Fitting a nanobody to a Streptomyces peptidoglycan-binding domain

A helix running into a loop poses a mixed chemical problem: some groups can be covered by hydrocarbon, while polar side chains and exposed backbone need partners to replace the water they lose. Our site is such a surface, on a peptidoglycan-binding domain-containing protein from Streptomyces, and our binder is a 120-residue nanobody. Every structure and outcome here is computed, with nothing measured.

Target: MSGPAAPAAAPSSASSTSASATGSTPQATSWRTSDTLRSGDSGPEVTELQQRLAEASLYTGPMDGTYSESVEDAVRAFQRDRHVRGDPRGAYGPNTRRALESETQEP

Starting nanobody: QVQLQESGGGLVQAGGSLRLSCAASGSIFRIILTGWYRQAPGKQRELLASILSNGNTWYADSVKDRFTISRDNAKNTVYLQINSLKPEDTAVYYCNSFIRSSSGRLQLYWGQGTQVTVSS

Predicted complex (target, then binder):
Amino acid sequence: MSGPAAPAAAPSSASSTSASATGSTPQATSWRTSDTLRSGDSGPEVTELQQRLAEASLYTGPMDGTYSESVEDAVRAFQRDRHVRGDPRGAYGPNTRRALESETQEP
Amino acid sequence: QVQLQESGGGLVQAGGSLRLSCAASGSIFRIILTGWYRQAPGKQRELLASILSNGNTWYADSVKDRFTISRDNAKNTVYLQINSLKPEDTAVYYCNSFIRSSSGRLQLYWGQGTQVTVSS
């Protein structure tokens, strides 16, 4: 499947153009996926990540549900310090999630 | 059950100092992270400083070297010392804390805010 960056799909500008609704296509998609969270994502799963990173003493930023550069830096530090393998650096994949969840309490 | 209350705001002359307090009360197991924010009229709320349960701190560049965050665990209180105040620091100051209650519930709490007004 082609990447989500493809759709100028983004969607706006014609009297009948269905897809080009401005701001109707979020540029970051998140929430409930079982996949990797990464920079630009947002939603309640990112909020939980921020909470767990704060509990692990790696994140000092706001709990706003936005995967910011600060979140990415904290994930990268966690992966380095715990020798997590198999996920992209700075991205919260299944291996990083498993490791972080094992040392933090469910929010 | 769990509440945060800010205090310590007021009117102060430029160049002066204030110490703001963020006191947490209720059934608290652990305060994970406390942040101090401010919001001037017509502006977005901005994070100024934060402190983790282990004592590690963070400061925004705009206030680095003028503001100091600290905590008193015996009182469940986090302080923000704000020095060398300028009229541009006039805002409502808020704290929030990410707190695990004694029942195990983990939640973000906000205080109601305290006004800081810096006169020239």

Numbering is sequential along each chain, with no antibody scheme. The site includes the target's helical Gln51, Ala54 and Glu55, its loop from Ser57 to Met63, and its tail from Gln105 to Pro107. Each candidate swaps binder residues in the incumbent, the best design so far, and is compared with it.

1. Problem: What comes of changing leucine 33 to tyrosine in CDR1 and tryptophan 58 to tyrosine in CDR2? Solution: Predicted affinity is far higher, and this becomes the incumbent. Leu33 reached only target Thr60; Tyr33 also covers target Ala54 and Met63 and hydrogen-bonds to the Gly61 backbone. The binder's framework Tyr37 gains a bond to the target's Met63 backbone, while Tyr58 merely grazes the Thr60 that tryptophan rested on. Pairing exposed backbone plausibly helps, though neither swap is isolated.

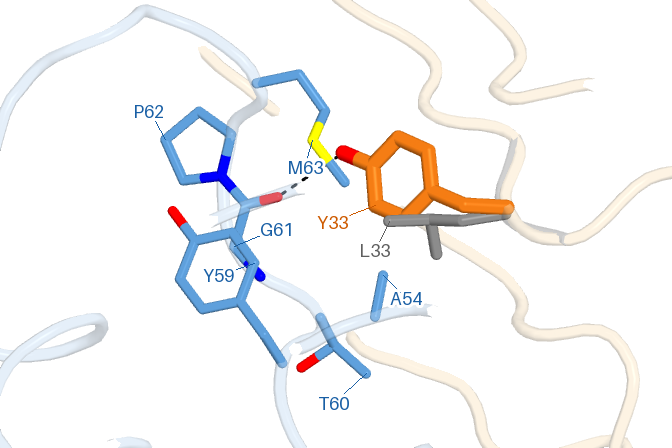
Leucine 33 to tyrosine near target Ala54, Thr60, Gly61 and Met63, with the old binder laid onto the new pose, the old side chain gray, the new one orange and target residues blue. Only one of the repeated predictions is pictured each time, with dashes for its possible hydrogen bonds; the description keeps to bonds found in a majority of the models.

2. Problem: How does CDR3 take phenylalanine 98 to leucine together with leucine 108 to phenylalanine? Solution: The pair underperforms in silico. Leu98 holds target Gln51 but lets go of Pro107, while Phe108 adds target Thr47 and Gln51 to the existing Met63 contact. Touching more of the target is no guarantee of a better fit.

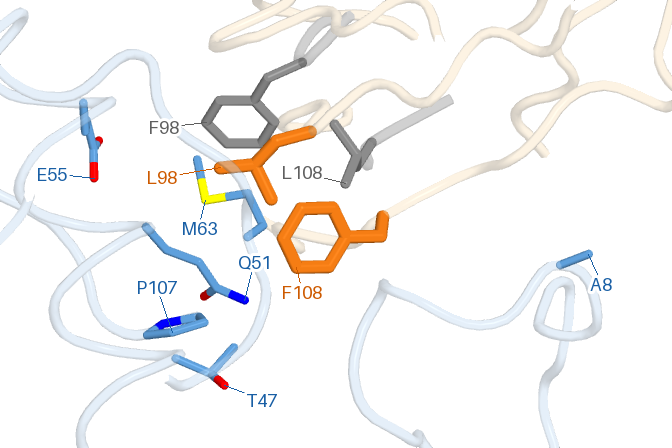
Phenylalanine 98 to leucine and leucine 108 to phenylalanine, near target Thr47, Gln51, Met63 and Pro107.

3. Problem: What does leucine 108 to phenylalanine do alone? Solution: It is strongly disfavored by the calculation. The ring keeps leucine's contact with target Met63 and adds Gln51, so lost contacts cannot explain the result. A rigid aromatic may simply fit this spot poorly.

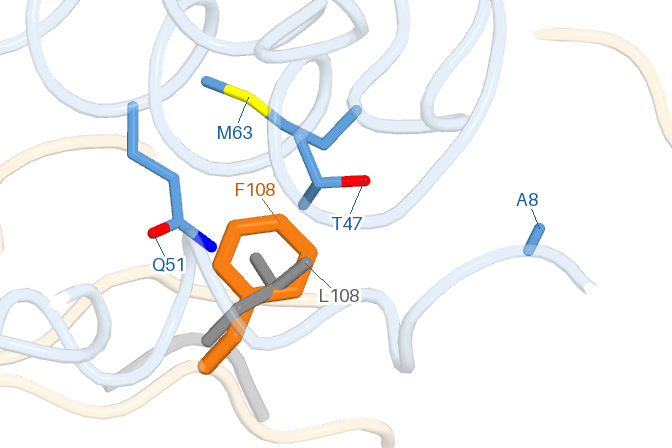
Leucine 108 to phenylalanine beside target Gln51 and Met63.

4. Problem: What if CDR2 receives serine 50 to histidine and leucine 52 to tyrosine? Solution: Predicted affinity is far lower, and no reliable binding arrangement emerges. In the incumbent, Ser50 hydrogen-bonds to the target's Thr60 backbone and Leu52 nestles against target Ala54, Ser57 and Thr60. Both replacements are bulkier, so crowding is a reasonable guess.

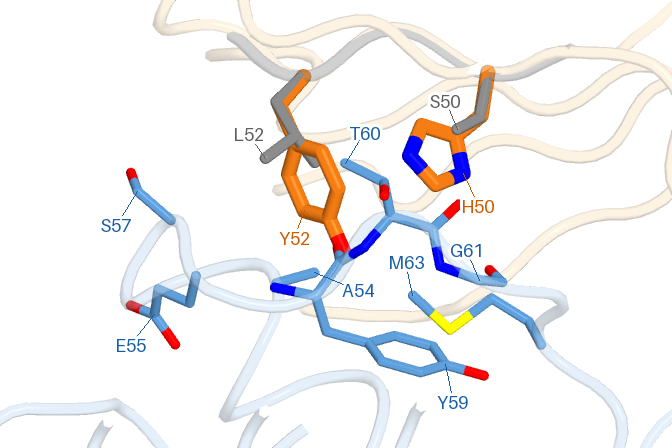
Serine 50 to histidine and leucine 52 to tyrosine, laid onto the incumbent's pose near target Ala54, Ser57 and Thr60.

5. Problem: How does phenylalanine 98 to leucine fare by itself? Solution: It outperforms in silico and joins the incumbent. Leucine retains target Gln51 and gives up Pro107, while binder Leu52 picks up target Tyr59. A smaller hydrophobic side chain may let the surfaces settle together. The loss in candidate 2 now points to Phe108.

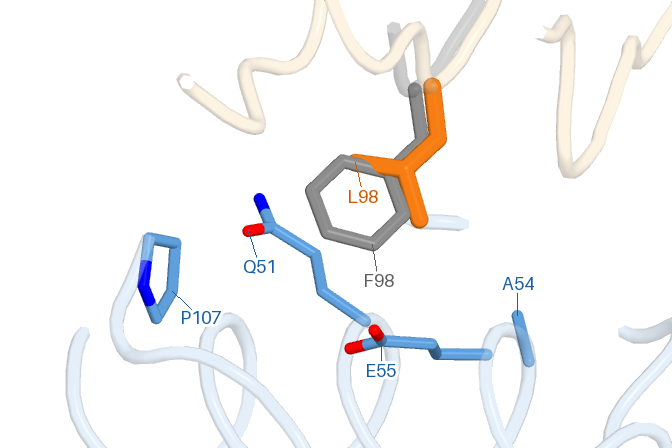
Phenylalanine 98 to leucine, with target Gln51 and Pro107.

6. Problem: What follows from arginine 100 to glutamine and leucine 108 to methionine, both in CDR3? Solution: Predicted affinity is about unchanged, and the incumbent stays. Gln100 loses arginine's salt bridge to target Glu55 and its hydrogen bond to Gln105. Flexible Met108 keeps target Met63 and adds Gln51. Either the salt bridge is worth little or the swaps offset each other.

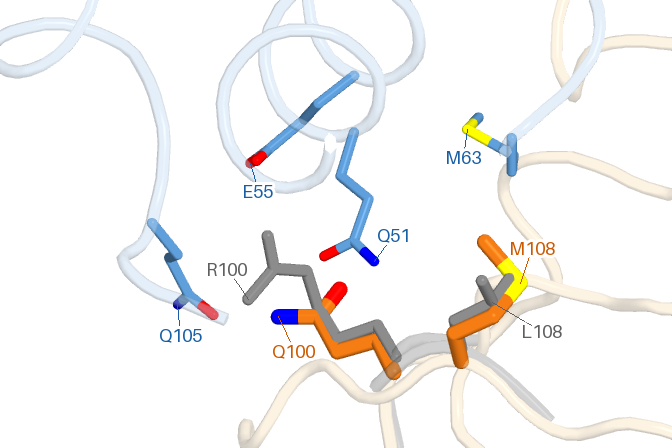
Arginine 100 to glutamine and leucine 108 to methionine, near target Gln51, Glu55, Met63 and Gln105.

7. Problem: What is the effect of tyrosine 33 to phenylalanine with leucine 108 to serine? Solution: The combination is expected to reduce affinity sharply. Lacking the hydroxyl, Phe33 loses the bond to target Gly61, along with the Ala54 contact. Little Ser108 no longer holds target Met63, and binder Tyr37 loses its backbone bond there. Either swap could be responsible.

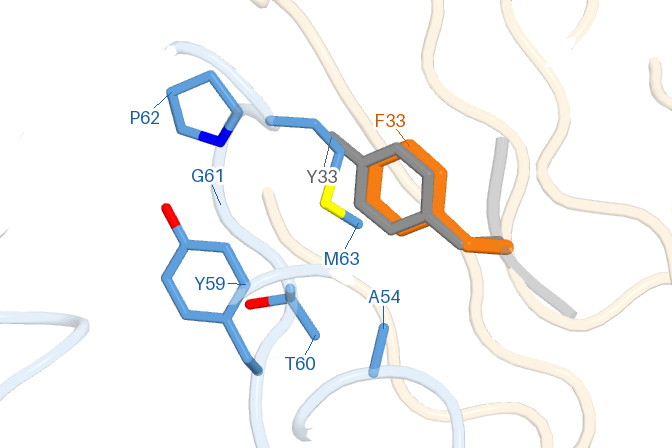
Tyrosine 33 to phenylalanine, with target Ala54, Thr60, Gly61 and Met63.

8. Problem: How about leucine 52 to phenylalanine alone? Solution: The calculation strongly disfavors it and cannot place the binder with confidence. Leucine sits among target Ala54, Ser57, Tyr59 and Thr60, where helix turns into loop. Both side chains are hydrophobic, which suggests that size and shape matter here.

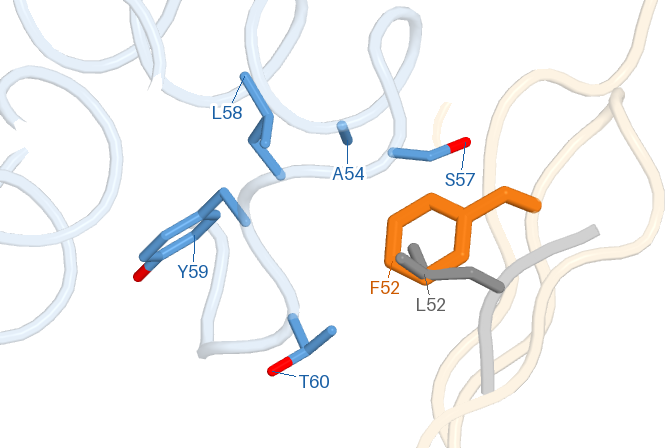
Leucine 52 to phenylalanine near target Ala54, Ser57, Tyr59 and Thr60.

9. Problem: What happens in CDR1 with isoleucine 32 to valine and tyrosine 33 to histidine? Solution: The candidate roughly ties in silico, leaving the incumbent in place. Valine covers target Ala54 and Glu55 as isoleucine did. His33 preserves tyrosine's packing and its bond to target Gly61, adding one to the Thr60 backbone, although binder Tyr37 loses its bond to target Met63. Another polar ring can apparently serve.

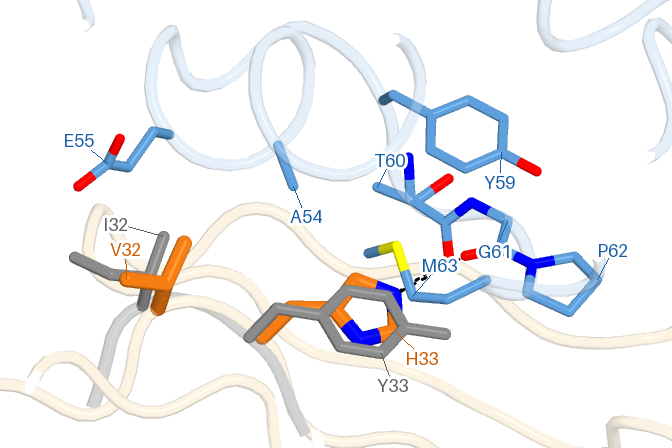
Isoleucine 32 to valine and tyrosine 33 to histidine, near target Ala54, Glu55, Thr60 and Gly61.

10. Problem: Where do tyrosine 33 to phenylalanine and leucine 108 to phenylalanine lead? Solution: Predicted affinity is much lower. The pose shifts, position 33 loses target Ala54 and Gly61, and binder Tyr37 leaves target Pro62 and Met63. New CDR2 contacts with target Ser57 and Thr60 do not compensate. Since Phe108 is costly alone, the hydroxyl's contribution remains uncertain.

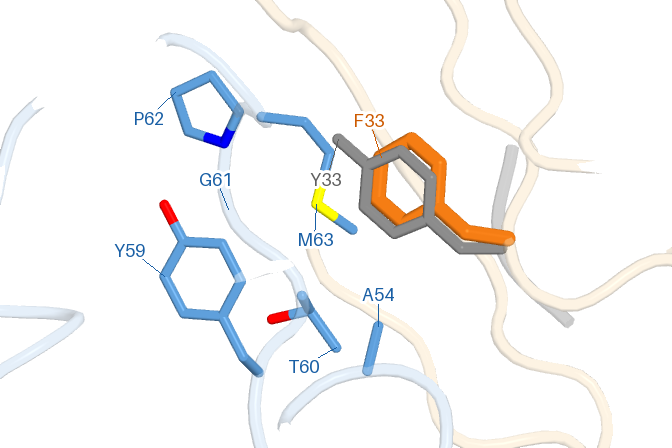
Tyrosine 33 to phenylalanine beside the target loop from Tyr59 to Met63.

11. Problem: What does glutamine 107 to arginine do in CDR3? Solution: The calculation is essentially indifferent, and the swap is not kept. Neither side chain touches the target consistently, so the added charge has no steady partner. Binder Arg100 loses its hydrogen bond to target Gln105 at no evident cost.

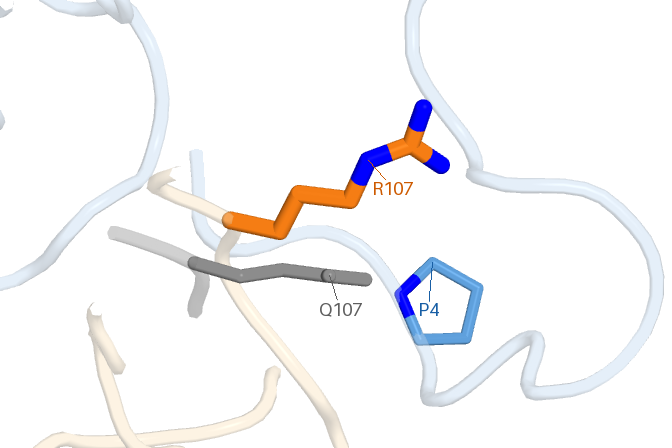
Glutamine 107 to arginine, with target Pro4.

12. Problem: What results from tyrosine 33 to arginine plus leucine 52 to aspartate? Solution: Predicted affinity drops steeply, with no dependable pose. Both original residues lie against target Ala54 and Thr60. Charged groups are costly to strip of water, and this uncharged patch probably offers little in return, though the blame cannot be divided.

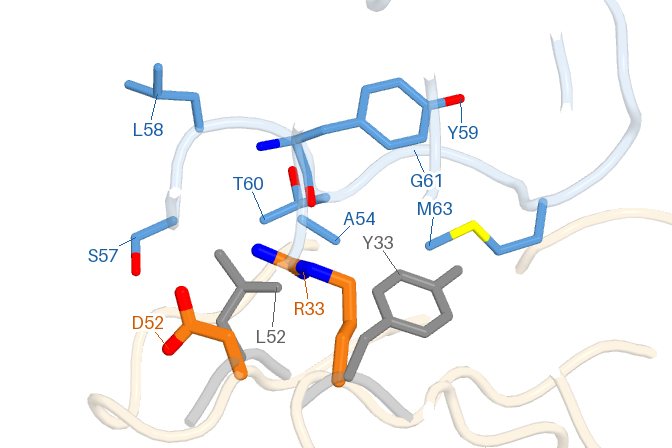
Tyrosine 33 to arginine and leucine 52 to aspartate, laid onto the incumbent's pose near target Ala54, Ser57, Thr60 and Gly61.

13. Problem: How does tyrosine 33 to histidine combine with tyrosine 58 to threonine? Solution: This candidate underperforms in silico. His33 bonds to the backbone of target Thr60 and Gly61 but loses Ala54, and binder Tyr37 again loses its bond to target Met63. Thr58 hydrogen-bonds to target Thr60, which tyrosine only brushed. Candidate 9 tolerated histidine, hinting that Thr58 or the pairing is the trouble.

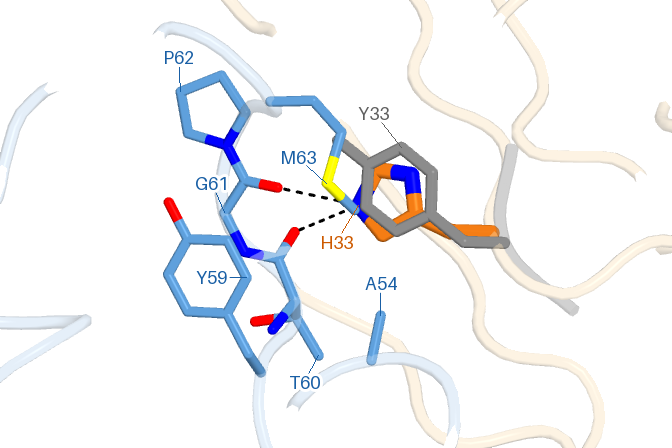
Tyrosine 33 to histidine, with target Ala54, Thr60, Gly61 and Met63.

14. Problem: What about leucine 106 to valine with glutamine 107 to arginine, neighbors in CDR3? Solution: The pair is expected to enhance affinity, and both swaps enter the incumbent. Leu106 skimmed target Glu55, Gln105 and Pro107, whereas the shorter valine packs against Gln105, which binder Arg100 releases. Arg107 still has no steady partner. Because it was neutral alone, valine is the likely source of the gain.

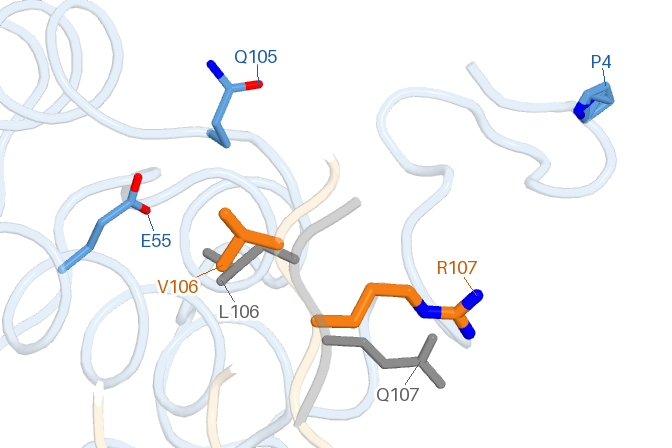
Leucine 106 to valine and glutamine 107 to arginine, with target Glu55 and Gln105.

15. Problem: How do asparagine 54 to glutamine in CDR2 and leucine 98 to tyrosine perform? Solution: They are disfavored by the calculation. The longer Gln54 firms up a faint contact with target Ser57. Tyr98 keeps target Gln51 and reaches Pro107, as does binder Val106. These gains leave the decline unexplained, although it agrees with the earlier preference for leucine over a ring at 98.

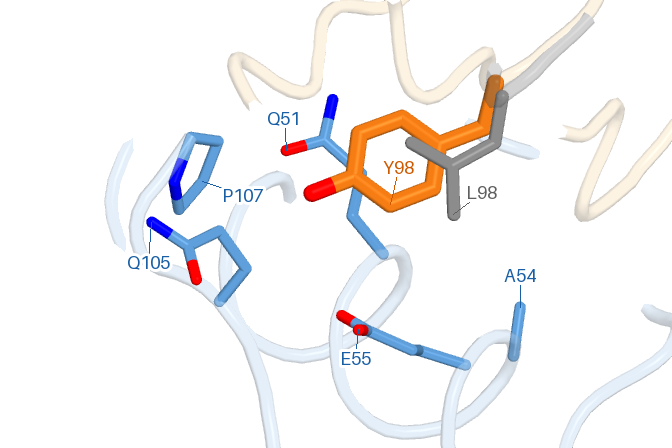
Leucine 98 to tyrosine near target Gln51 and Pro107.

16. Problem: What does serine 50 to histidine do on its own? Solution: Predicted affinity is far lower. The bond to the target's Thr60 backbone disappears, and histidine only grazes target Tyr59. The pose shifts, pulling binder Tyr33 off target Ala54 and Thr60. A ring seems too large for the space that serine's hydroxyl occupies.

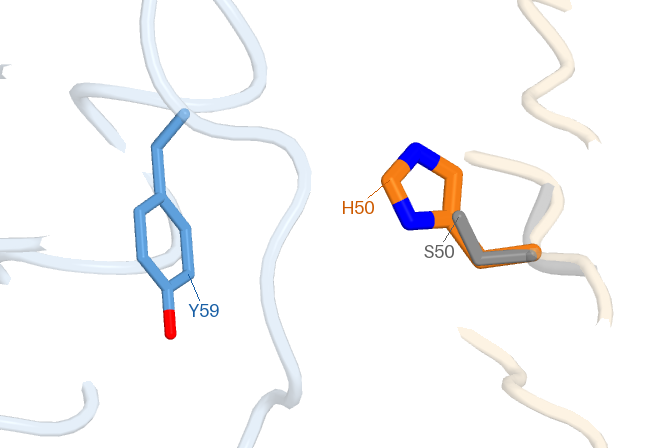
Serine 50 to histidine beside target Tyr59, with the old binder laid onto the new pose.

17. Problem: What happens with serine 50 to alanine and leucine 108 to phenylalanine? Solution: The candidate underperforms by a wide margin in silico. Alanine has no hydroxyl for the target's Thr60 backbone, and Phe108 contacts target Met63 as leucine did. The pose moves, and binder Tyr37 loses target Pro62. With Phe108 present, alanine's own cost is unknown.

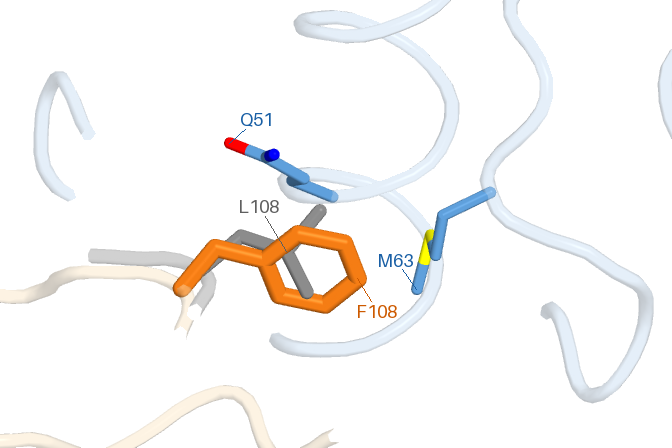
Leucine 108 to phenylalanine near target Gln51 and Met63.

The best design is candidate 14, which carries Tyr33, Tyr58, Leu98, Val106 and Arg107. Its modelled interface is confident, and its predicted affinity is far higher than the starting nanobody's.

Final nanobody: QVQLQESGGGLVQAGGSLRLSCAASGSIFRIIYTGWYRQAPGKQRELLASILSNGNTYYADSVKDRFTISRDNAKNTVYLQINSLKPEDTAVYYCNSLIRSSSGRVRLYWGQGTQVTVSS

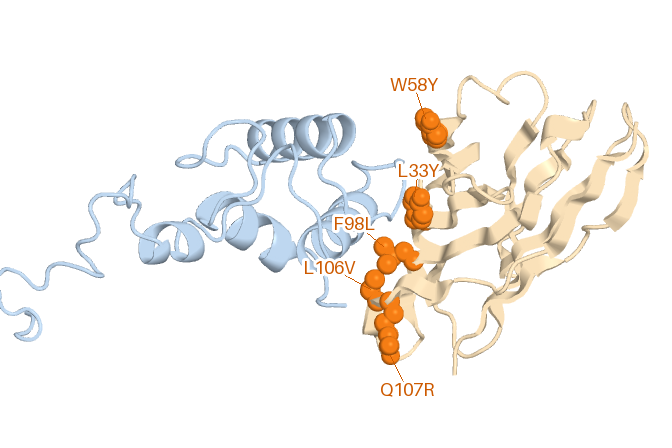
The final complex, with the target pale blue, the binder pale orange and the side chains that differ from the start as orange spheres.

What does this target want? The predictions favor polar partners for its exposed loop backbone: binder Ser50 for target Thr60, Tyr33 for Gly61 and Tyr37 for Met63. Position 33 appears to suit a ring that can both pack and hydrogen-bond, with histidine sometimes a workable substitute.

Around that core, they favor modest aliphatic side chains: binder Leu52 at the target's helix-loop junction, Leu98 on target Gln51, Leu108 on Met63 and Val106 on Gln105. Binder Leu47 covers target Gly61 and Pro62, while Ile32 and Arg100 meet target Glu55, though the salt bridge is not shown to be essential.

The calculations argue against rings at binder positions 50, 52, 98 and 108 and, less certainly, against charges at 33 and 52. Here they favor side chains that fit snugly over larger ones that touch more of the target.